# Substitutions in a nanobody against the Mical CH domain

The target is the calponin-homology (CH) domain of the [F-actin]-monooxygenase Mical from Drosophila melanogaster.

Target sequence: LPQGATLLRWISAQLHSYQFIPELKEASDVFRNGRVLCALINRYRPDLIDYAATKDMSPVECNELSFAVLERELHIDRVMSAKQSLDLTELESRIWLNYLDQICDLFR

Starting nanobody, numbered sequentially rather than by an antibody scheme: EVQLVESGGGLVQPGRSLTLSCAASGFTVSTTIMGWYRQAPGKQRELVAAILDDRTTYADSVKGRFTISRDNAKNSIYLQMNSLRPEDTALYYCAAIIEPRFRVYWGQGTQVTVSS

This is the structural model for those sequences.
């Protein structure tokens, strides 16, 4: 299996009870609607993100919130802007998978 | 100890070129995801270009104008910036992204200012 597939399946499993979570087959699926990281942070740190409040936010706004919370509160450096998260090349996907691995390691 | 040292920034007129250099120590650039990031005043840091093995990626705003390259013998990466525009004005950072459980390692940055 691709290195990212196990990571994406783990994320999906954590979010089984959340609405608006797409099927995660590749890194871009995590970022496309902006809700996946918001949900993941909410699941483990509900004090940091209110998932219900994200329903009115665009994908870029949601990803910006997630990246800001991860950097400010959880000390995970940004690797690209929220705008860049919506259009991934293969190398960018590798960079994002490393970012996601750091996040998941915090919660496992 | 991982260190990244950028150089080559400066003040240039629009349409001109600059080459940024980043000398790395404490790890091998040839097997590492290396990148150039920039941060303009009041903006978030963004990826400009990255390289791993023979693959590269660029931000849309710089495609066709900027080229990232690597010199394994000097353990360095470069950013050739052509046709510079005022919106390219930013502090440019060299970065290394090392797998797994890795932080992004940042240089101190080198300022590029494009102004007439």
């Amino acid at each position: 299996l691709p290195q990212g597939a196990t990571l994406l399946r783990w994320i999906s499993a954590q979010l089984h009870s959340y609405q608006f979570i797409p099927e995660l087959k590749e890194a871009s699926d995590v970022f496309r609607n902006g809700r996946v990281l918001c949900a993941l942070i909410n699941r483990y740190r509900p004090d940091l993100i209110d998932y219900a409040a994200t329903k009115d936010m665009s994908p870029v706004e949601c990803n910006e919130l997630s990246f800001a919370v991860l950097e400010r509160e959880l000390h995970i450096d940004r690797v690209m802007s929220a705008k860049q998260s919506l259009d991934l090349t293969e190398l960018e996907s590798r960079i994002w998978l490393n970012y996601l691995d750091q996040i998941c390691d915090l919660f496992r | 100890e991982v260190q990244l040292v950028e150089s080559g920034g400066g003040l240039v007129q629009p349409g001109r070129s600059l080459t940024l250099s980043c000398a790395a120590s404490g790890f091998t650039v040839s097997t590492t995801i290396m990148g150039w990031y920039r941060q303009a005043p009041g903006k978030q840091r963004e990826l400009v270009a990255a390289i791993l093995d023979d693959r590269t990626t660029y931000a849309d705003s710089v495609k066709g104008r900027f080229t990232i390259s690597r010199d394994n013998a000097k353990n360095s990466i470069y950013l050739q910036m052509n046709s510079l525009r005022p919106e390219d004005t930013a502090l440019y950072y060299c970065a290394a992204i090392i797998e797994p459980r890795f932080r992004v390692y940042w240089g101190q940055g080198t300022q590029v200012t494009v102004s007439s």

Every verdict on binding here is computed from predicted structures, with nothing measured.

## Step 1

Problem: May I ask, do F to T at position 102 and R to Y at position 103 loosen the binder's hold?

Solution: No, the predicted hold is about the same, and the start remains the incumbent. Both CDR3 residues originally graze target Q102. Now T102 makes a backbone hydrogen bond to it and Y103 rests against it, but closer contact brings no clear gain.

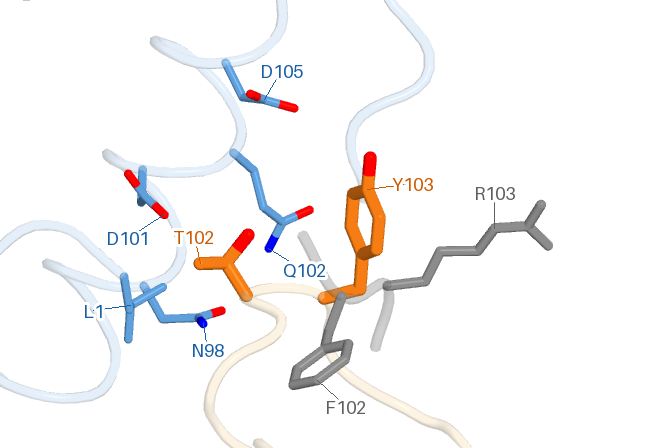
F to T at position 102 and R to Y at position 103, old side chains gray and new orange, with target D101, Q102 and D105 in blue. Throughout, dashed lines are the polar contacts of just the one model drawn; a bond that most other predictions lack is treated as absent in the text.

## Step 2

Problem: Is predicted binding better after E to G at position 99, or not?

Solution: Not better; essentially unchanged, so E99 stays. Binder E99 forms a salt bridge with target R94, whereas glycine only brushes target N98. The bridge appears dispensable in this design.

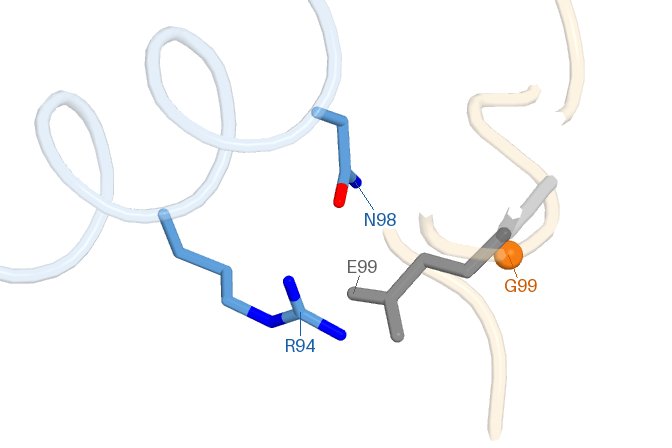
E to G at position 99, with target R94 and N98.

## Step 3

Problem: True or false: with F to K at position 102, the binder is predicted to bind less well than the incumbent.

Solution: False; it is predicted to bind better, and K102 is carried forward. Phenylalanine hardly reaches target Q102, while lysine lies along target D101 and forms salt bridges with D101 and D105. These acids sit one helical turn apart, which probably lets one flexible, positive side chain serve both.

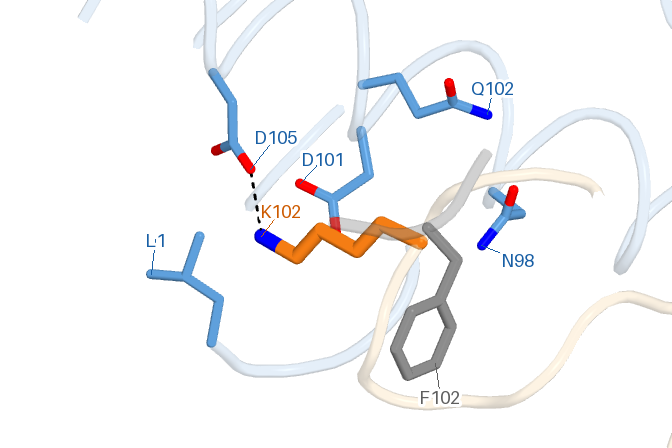
F to K at position 102, with target D101, Q102 and D105.

## Step 4

Problem: Is A to M at position 50, with V to Y at position 104, affinity-enhancing, affinity-reducing or neutral?

Solution: Affinity-reducing, by prediction, so the incumbent stands. Binder A50 sits against target L91; methionine reaches target E92 and I95 instead. Binder V104 makes only glancing contacts; tyrosine presses on target V79 and I95 and hydrogen-bonds to the I95 backbone. Meanwhile binder I33 loses target L91. The added bulk may disturb the fit, though neither substitution is tested alone.

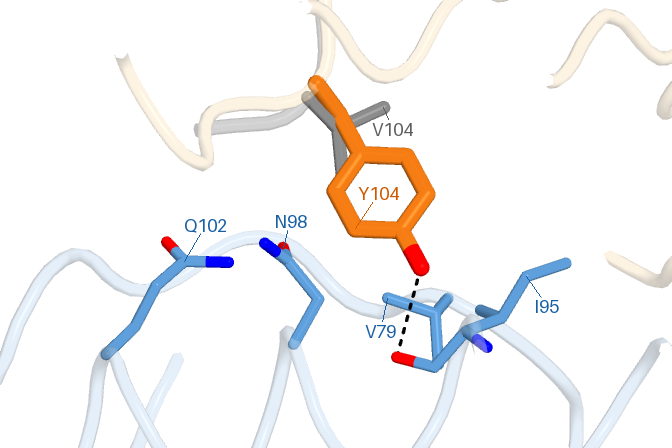
V to Y at position 104, with target V79, I95, N98 and Q102.

## Step 5

Problem: If you don't mind the question, does K to Y at position 102 weaken the hold?

Solution: Yes, the modelled hold is reduced, and K102 stays. Tyrosine lies against target N98 and D101 and makes a backbone hydrogen bond to target Q102, but both salt bridges disappear. Binder W106 also loses its packing against target D77. Charge seems to suit this patch better than an aromatic ring.

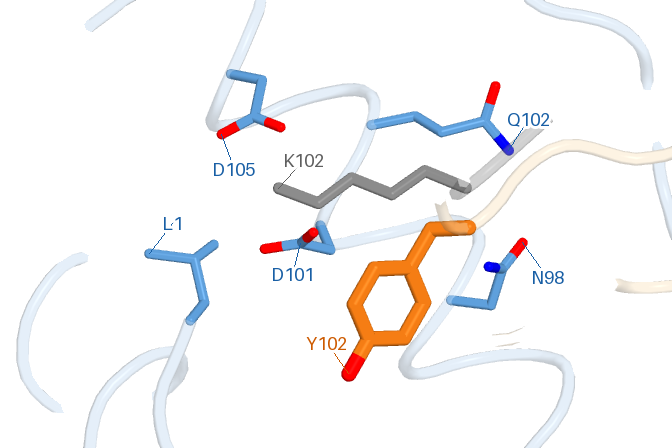
K to Y at position 102, with target N98, D101, Q102 and D105.

## Step 6

Problem: Does R to G at position 55 improve binding, or not?

Solution: It does not; predicted binding is about level, and the incumbent remains. Binder R55, in CDR2, pairs with target E90 but also sits near the positive target R94. Glycine gives up both and just skims target L91. The lost attraction and relieved repulsion may cancel.

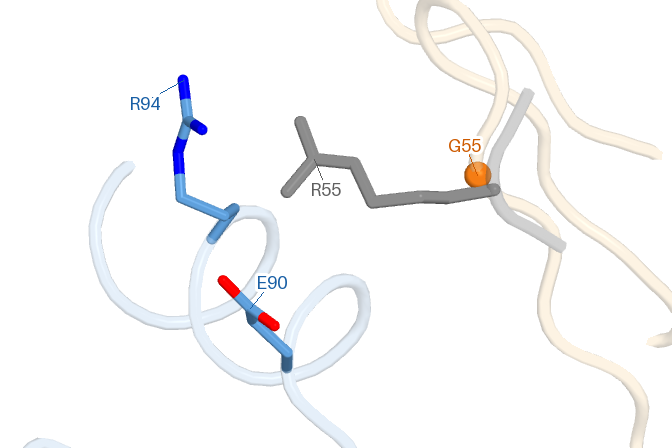
R to G at position 55, with target E90 and R94.

## Step 7

Problem: True or false: with I to D at position 33 and T to W at position 56, binding falls short of the incumbent's.

Solution: True, predicted binding is far worse, and the pair is dropped. In the incumbent, I33 of CDR1 nestles against target L91 and I95, and binder T56 grazes L91. The variant cannot be placed reliably on the target, so its contacts are unknown. A carboxylate facing a hydrophobic patch is a plausible cause, but this step cannot separate the substitutions.

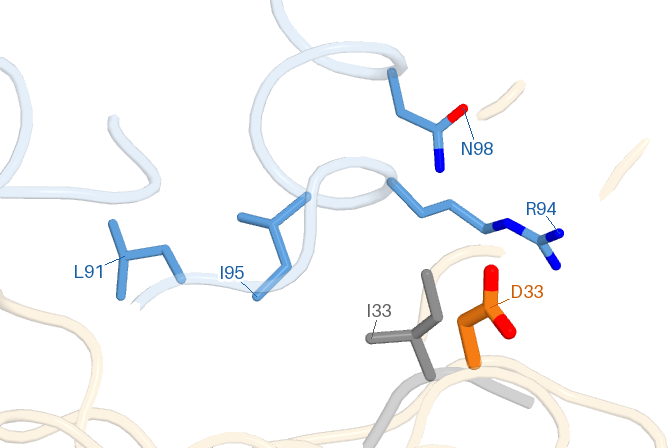
I to D at position 33, with target L91, R94, I95 and N98.

## Step 8

Problem: How would you classify R to Y at position 55: affinity-enhancing, affinity-reducing or neutral?

Solution: Neutral in the prediction, leaving the incumbent in place. Tyrosine only brushes target E90 and L91, with neither arginine's salt bridge nor its repulsion from target R94. As with glycine, arginine's net contribution looks small.

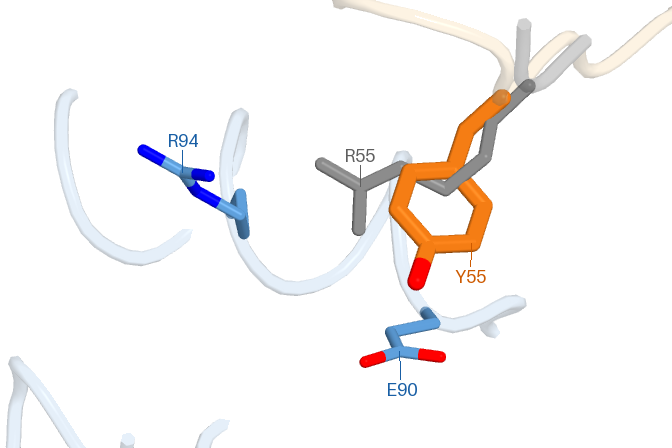
R to Y at position 55, with target E90 and R94.

## Step 9

Problem: Might I ask whether R to E at position 55, with T to W at position 56, reduces the hold?

Solution: No, the computed hold becomes firmer, and both join the incumbent. The contacts do not explain why. Binder E55 replaces a salt bridge to target E90 with a like-charge approach, W56 grazes target L91 just as threonine does, and binder L47 loses target M80. Neither substitution earns sole credit, but tolerance of W56 here points to D33 as the likelier trouble in step 7.

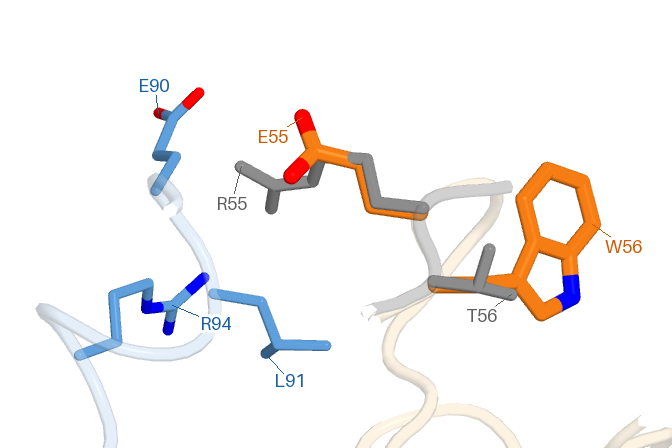
R to E at position 55 and T to W at position 56, with target E90, L91 and R94.

## Step 10

Problem: Is binding better after E to I at position 55 and K to Y at position 102, or not?

Solution: Not. It is predicted to be far worse, so neither is kept. Isoleucine removes the repulsion from target E90 and leans on target L91, while binder L47 and T57 gain contacts with target M80 and T89, respectively. Tyrosine, however, trades the salt bridge to target D101 for packing against N98 and a backbone hydrogen bond to Q102. Step 5 suggests that losing lysine explains at least part of the drop.

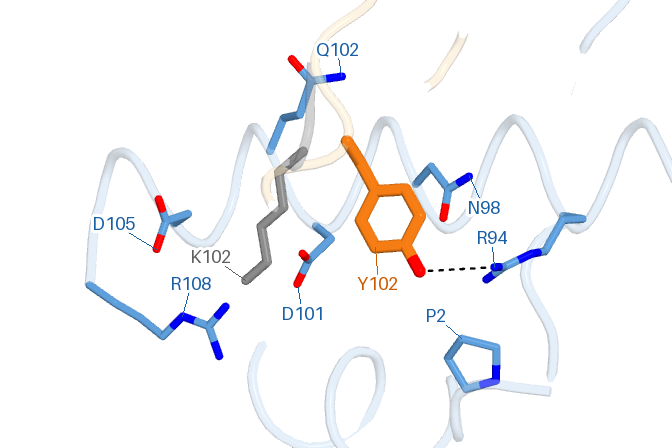
K to Y at position 102, with target N98, D101, Q102, D105 and R108.

## Step 11

Problem: True or false: with T to N at position 57, the binder no longer matches the incumbent.

Solution: True, it is expected to bind less well, and T57 stays. Threonine sits against target L91 and E92 and hydrogen-bonds to E92. Asparagine keeps the E92 contacts but shifts from L91 to target T89. Threonine's methyl group may suit the leucine better than a polar amide does.

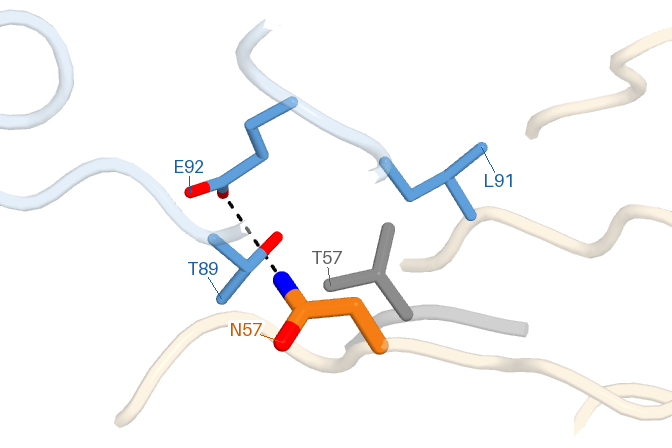
T to N at position 57, with target T89, L91 and E92.

## Step 12

Problem: Does I to E at position 51 count as affinity-enhancing, affinity-reducing or neutral?

Solution: Affinity-reducing, as modelled, so I51 remains. Either residue scarcely meets target L91, but the neighbouring binder L52 loses its contacts with target L91 and R94. Position 51 usually points into a nanobody's core, so a charge there may unsettle CDR2.

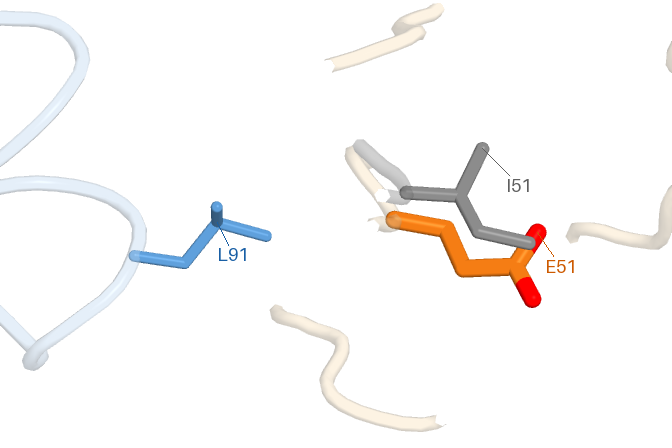
I to E at position 51, with target L91.

## Step 13

Problem: Forgive my asking, but do A to M at position 50 and W to N at position 56 loosen the hold?

Solution: Yes, the predicted hold is greatly reduced, and the incumbent stands. Methionine adds target I95 to alanine's contact with L91, while position 56 still only skims L91. As in step 4, binder I33 loses target L91, which suggests crowding by methionine. Removing tryptophan may also contribute.

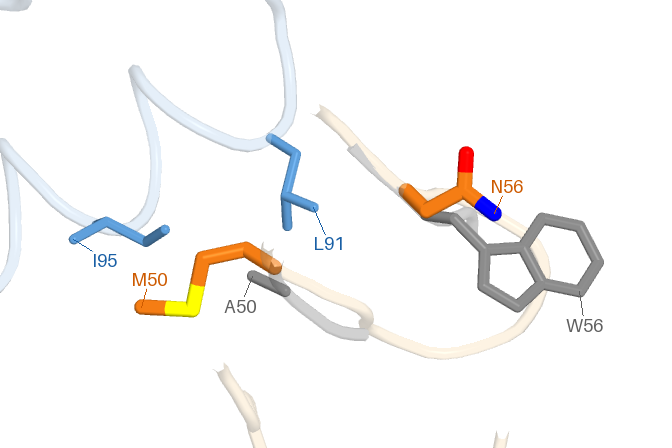
A to M at position 50 and W to N at position 56, with target L91 and I95.

## Step 14

Problem: After L to Y at position 52, is binding better, or not?

Solution: Not better; predicted binding is much the same, and L52 stays. Both side chains lie against target L91 and R94, so there seems to be room for a ring. Gains elsewhere, including a salt bridge from binder E55 to target R94, bring no clear advantage.

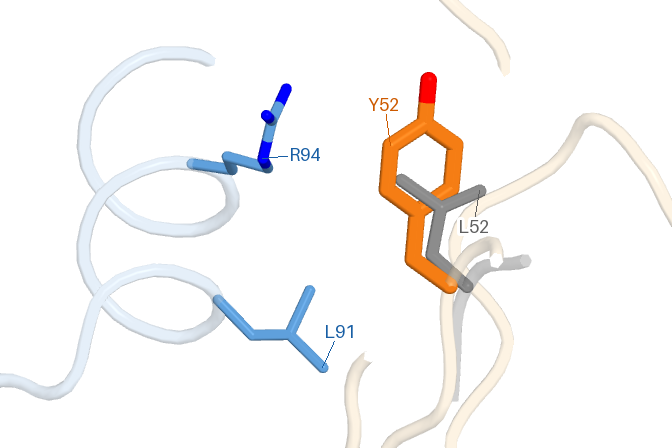
L to Y at position 52, with target L91 and R94.

## Step 15

Problem: True or false: T to R at position 57 leaves the binder weaker than the incumbent.

Solution: True, it is predicted to bind far less well, so T57 is retained. Arginine turns the hydrogen bond with target E92 into a salt bridge but, like asparagine, leaves target L91 for T89. Binder D60 also comes near the like-charged target D87. The new bridge apparently cannot make up for a poorer fit.

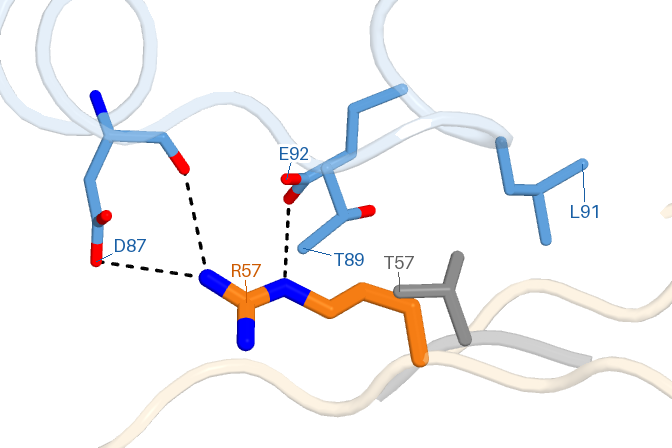
T to R at position 57, with target D87, T89, L91 and E92.

## Step 16

Problem: Where does W to T at position 56, with I to V at position 97, belong: affinity-enhancing, affinity-reducing or neutral?

Solution: Affinity-reducing, as computed, and neither is kept. Position 56 grazes target L91 either way. Binder I97 reaches target I95 and N98, but the shorter valine keeps only N98. Among other shifts, binder Y37 loses its hydrogen bond to the target V79 backbone, and binder W106 its packing against target D77. Lost hydrophobic contact may matter, though the two effects are not separated.

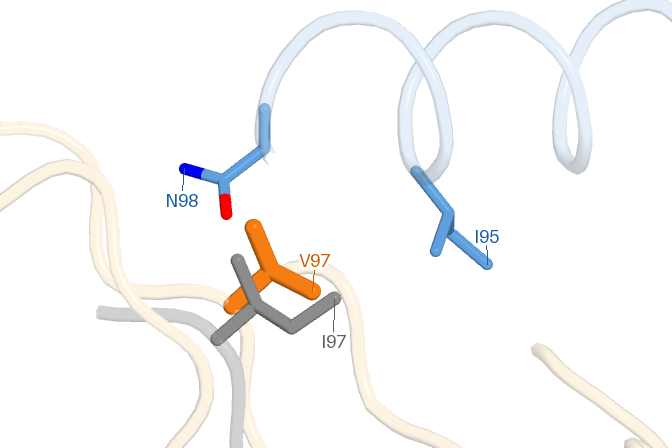
I to V at position 97, with target I95 and N98.

## Step 17

Problem: May I ask whether V to F at position 29 and P to S at position 100 weaken the hold?

Solution: No, the predicted hold is firmer, and both enter the incumbent. Neither position touches the target steadily, before or after. Elsewhere, binder E99 gains a salt bridge to target R94 and binder R103 a backbone hydrogen bond to target N98, while binder A50 and L52 lose their packing. The effect looks indirect, perhaps through rearranged loops, and cannot be assigned to either substitution.

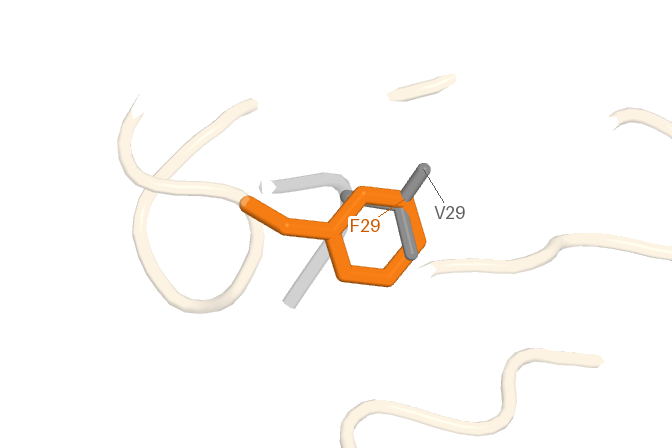
V to F at position 29, with no target residue close enough to be drawn.

## What the predictions favor

The best design overall comes from step 17: EVQLVESGGGLVQPGRSLTLSCAASGFTFSTTIMGWYRQAPGKQRELVAAILDDEWTYADSVKGRFTISRDNAKNSIYLQMNSLRPEDTALYYCAAIIESRKRVYWGQGTQVTVSS

It carries F29, E55, W56, S100 and K102. It is predicted to bind far better than the start, with a confidently modelled interface.

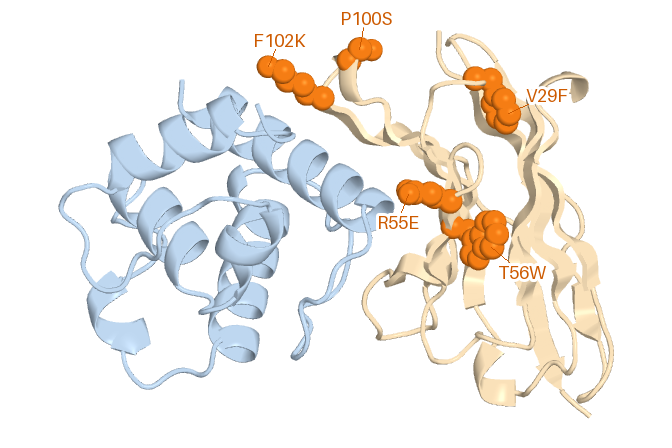
The final complex, target pale blue and binder pale orange, with side chains that differ from the start as orange spheres.

The predictions favor branched hydrophobic side chains on the target's L91 and I95 patch, supplied by binder I33 and I97, with a compact threonine at position 57 hydrogen-bonding to target E92. At position 102 they favor a positive side chain facing target D101 and D105; lysine there is the only gain traced to a single substitution. Framework residues Y37, Q44, L47 and W106, never varied here, line the target loop from D77 to M80.

Binder E55 with W56, and F29 with S100, are favored as pairs, for reasons the contacts leave open. Positions 52, 55 and 99 tolerate the single substitutions tried.

The predictions argue against an aromatic ring in place of K102, asparagine or arginine at position 57, and an acid at position 51. Less certainly, because the evidence comes from pairs, they also disfavor an acid at position 33, extra bulk at position 50 and a shorter side chain at position 97.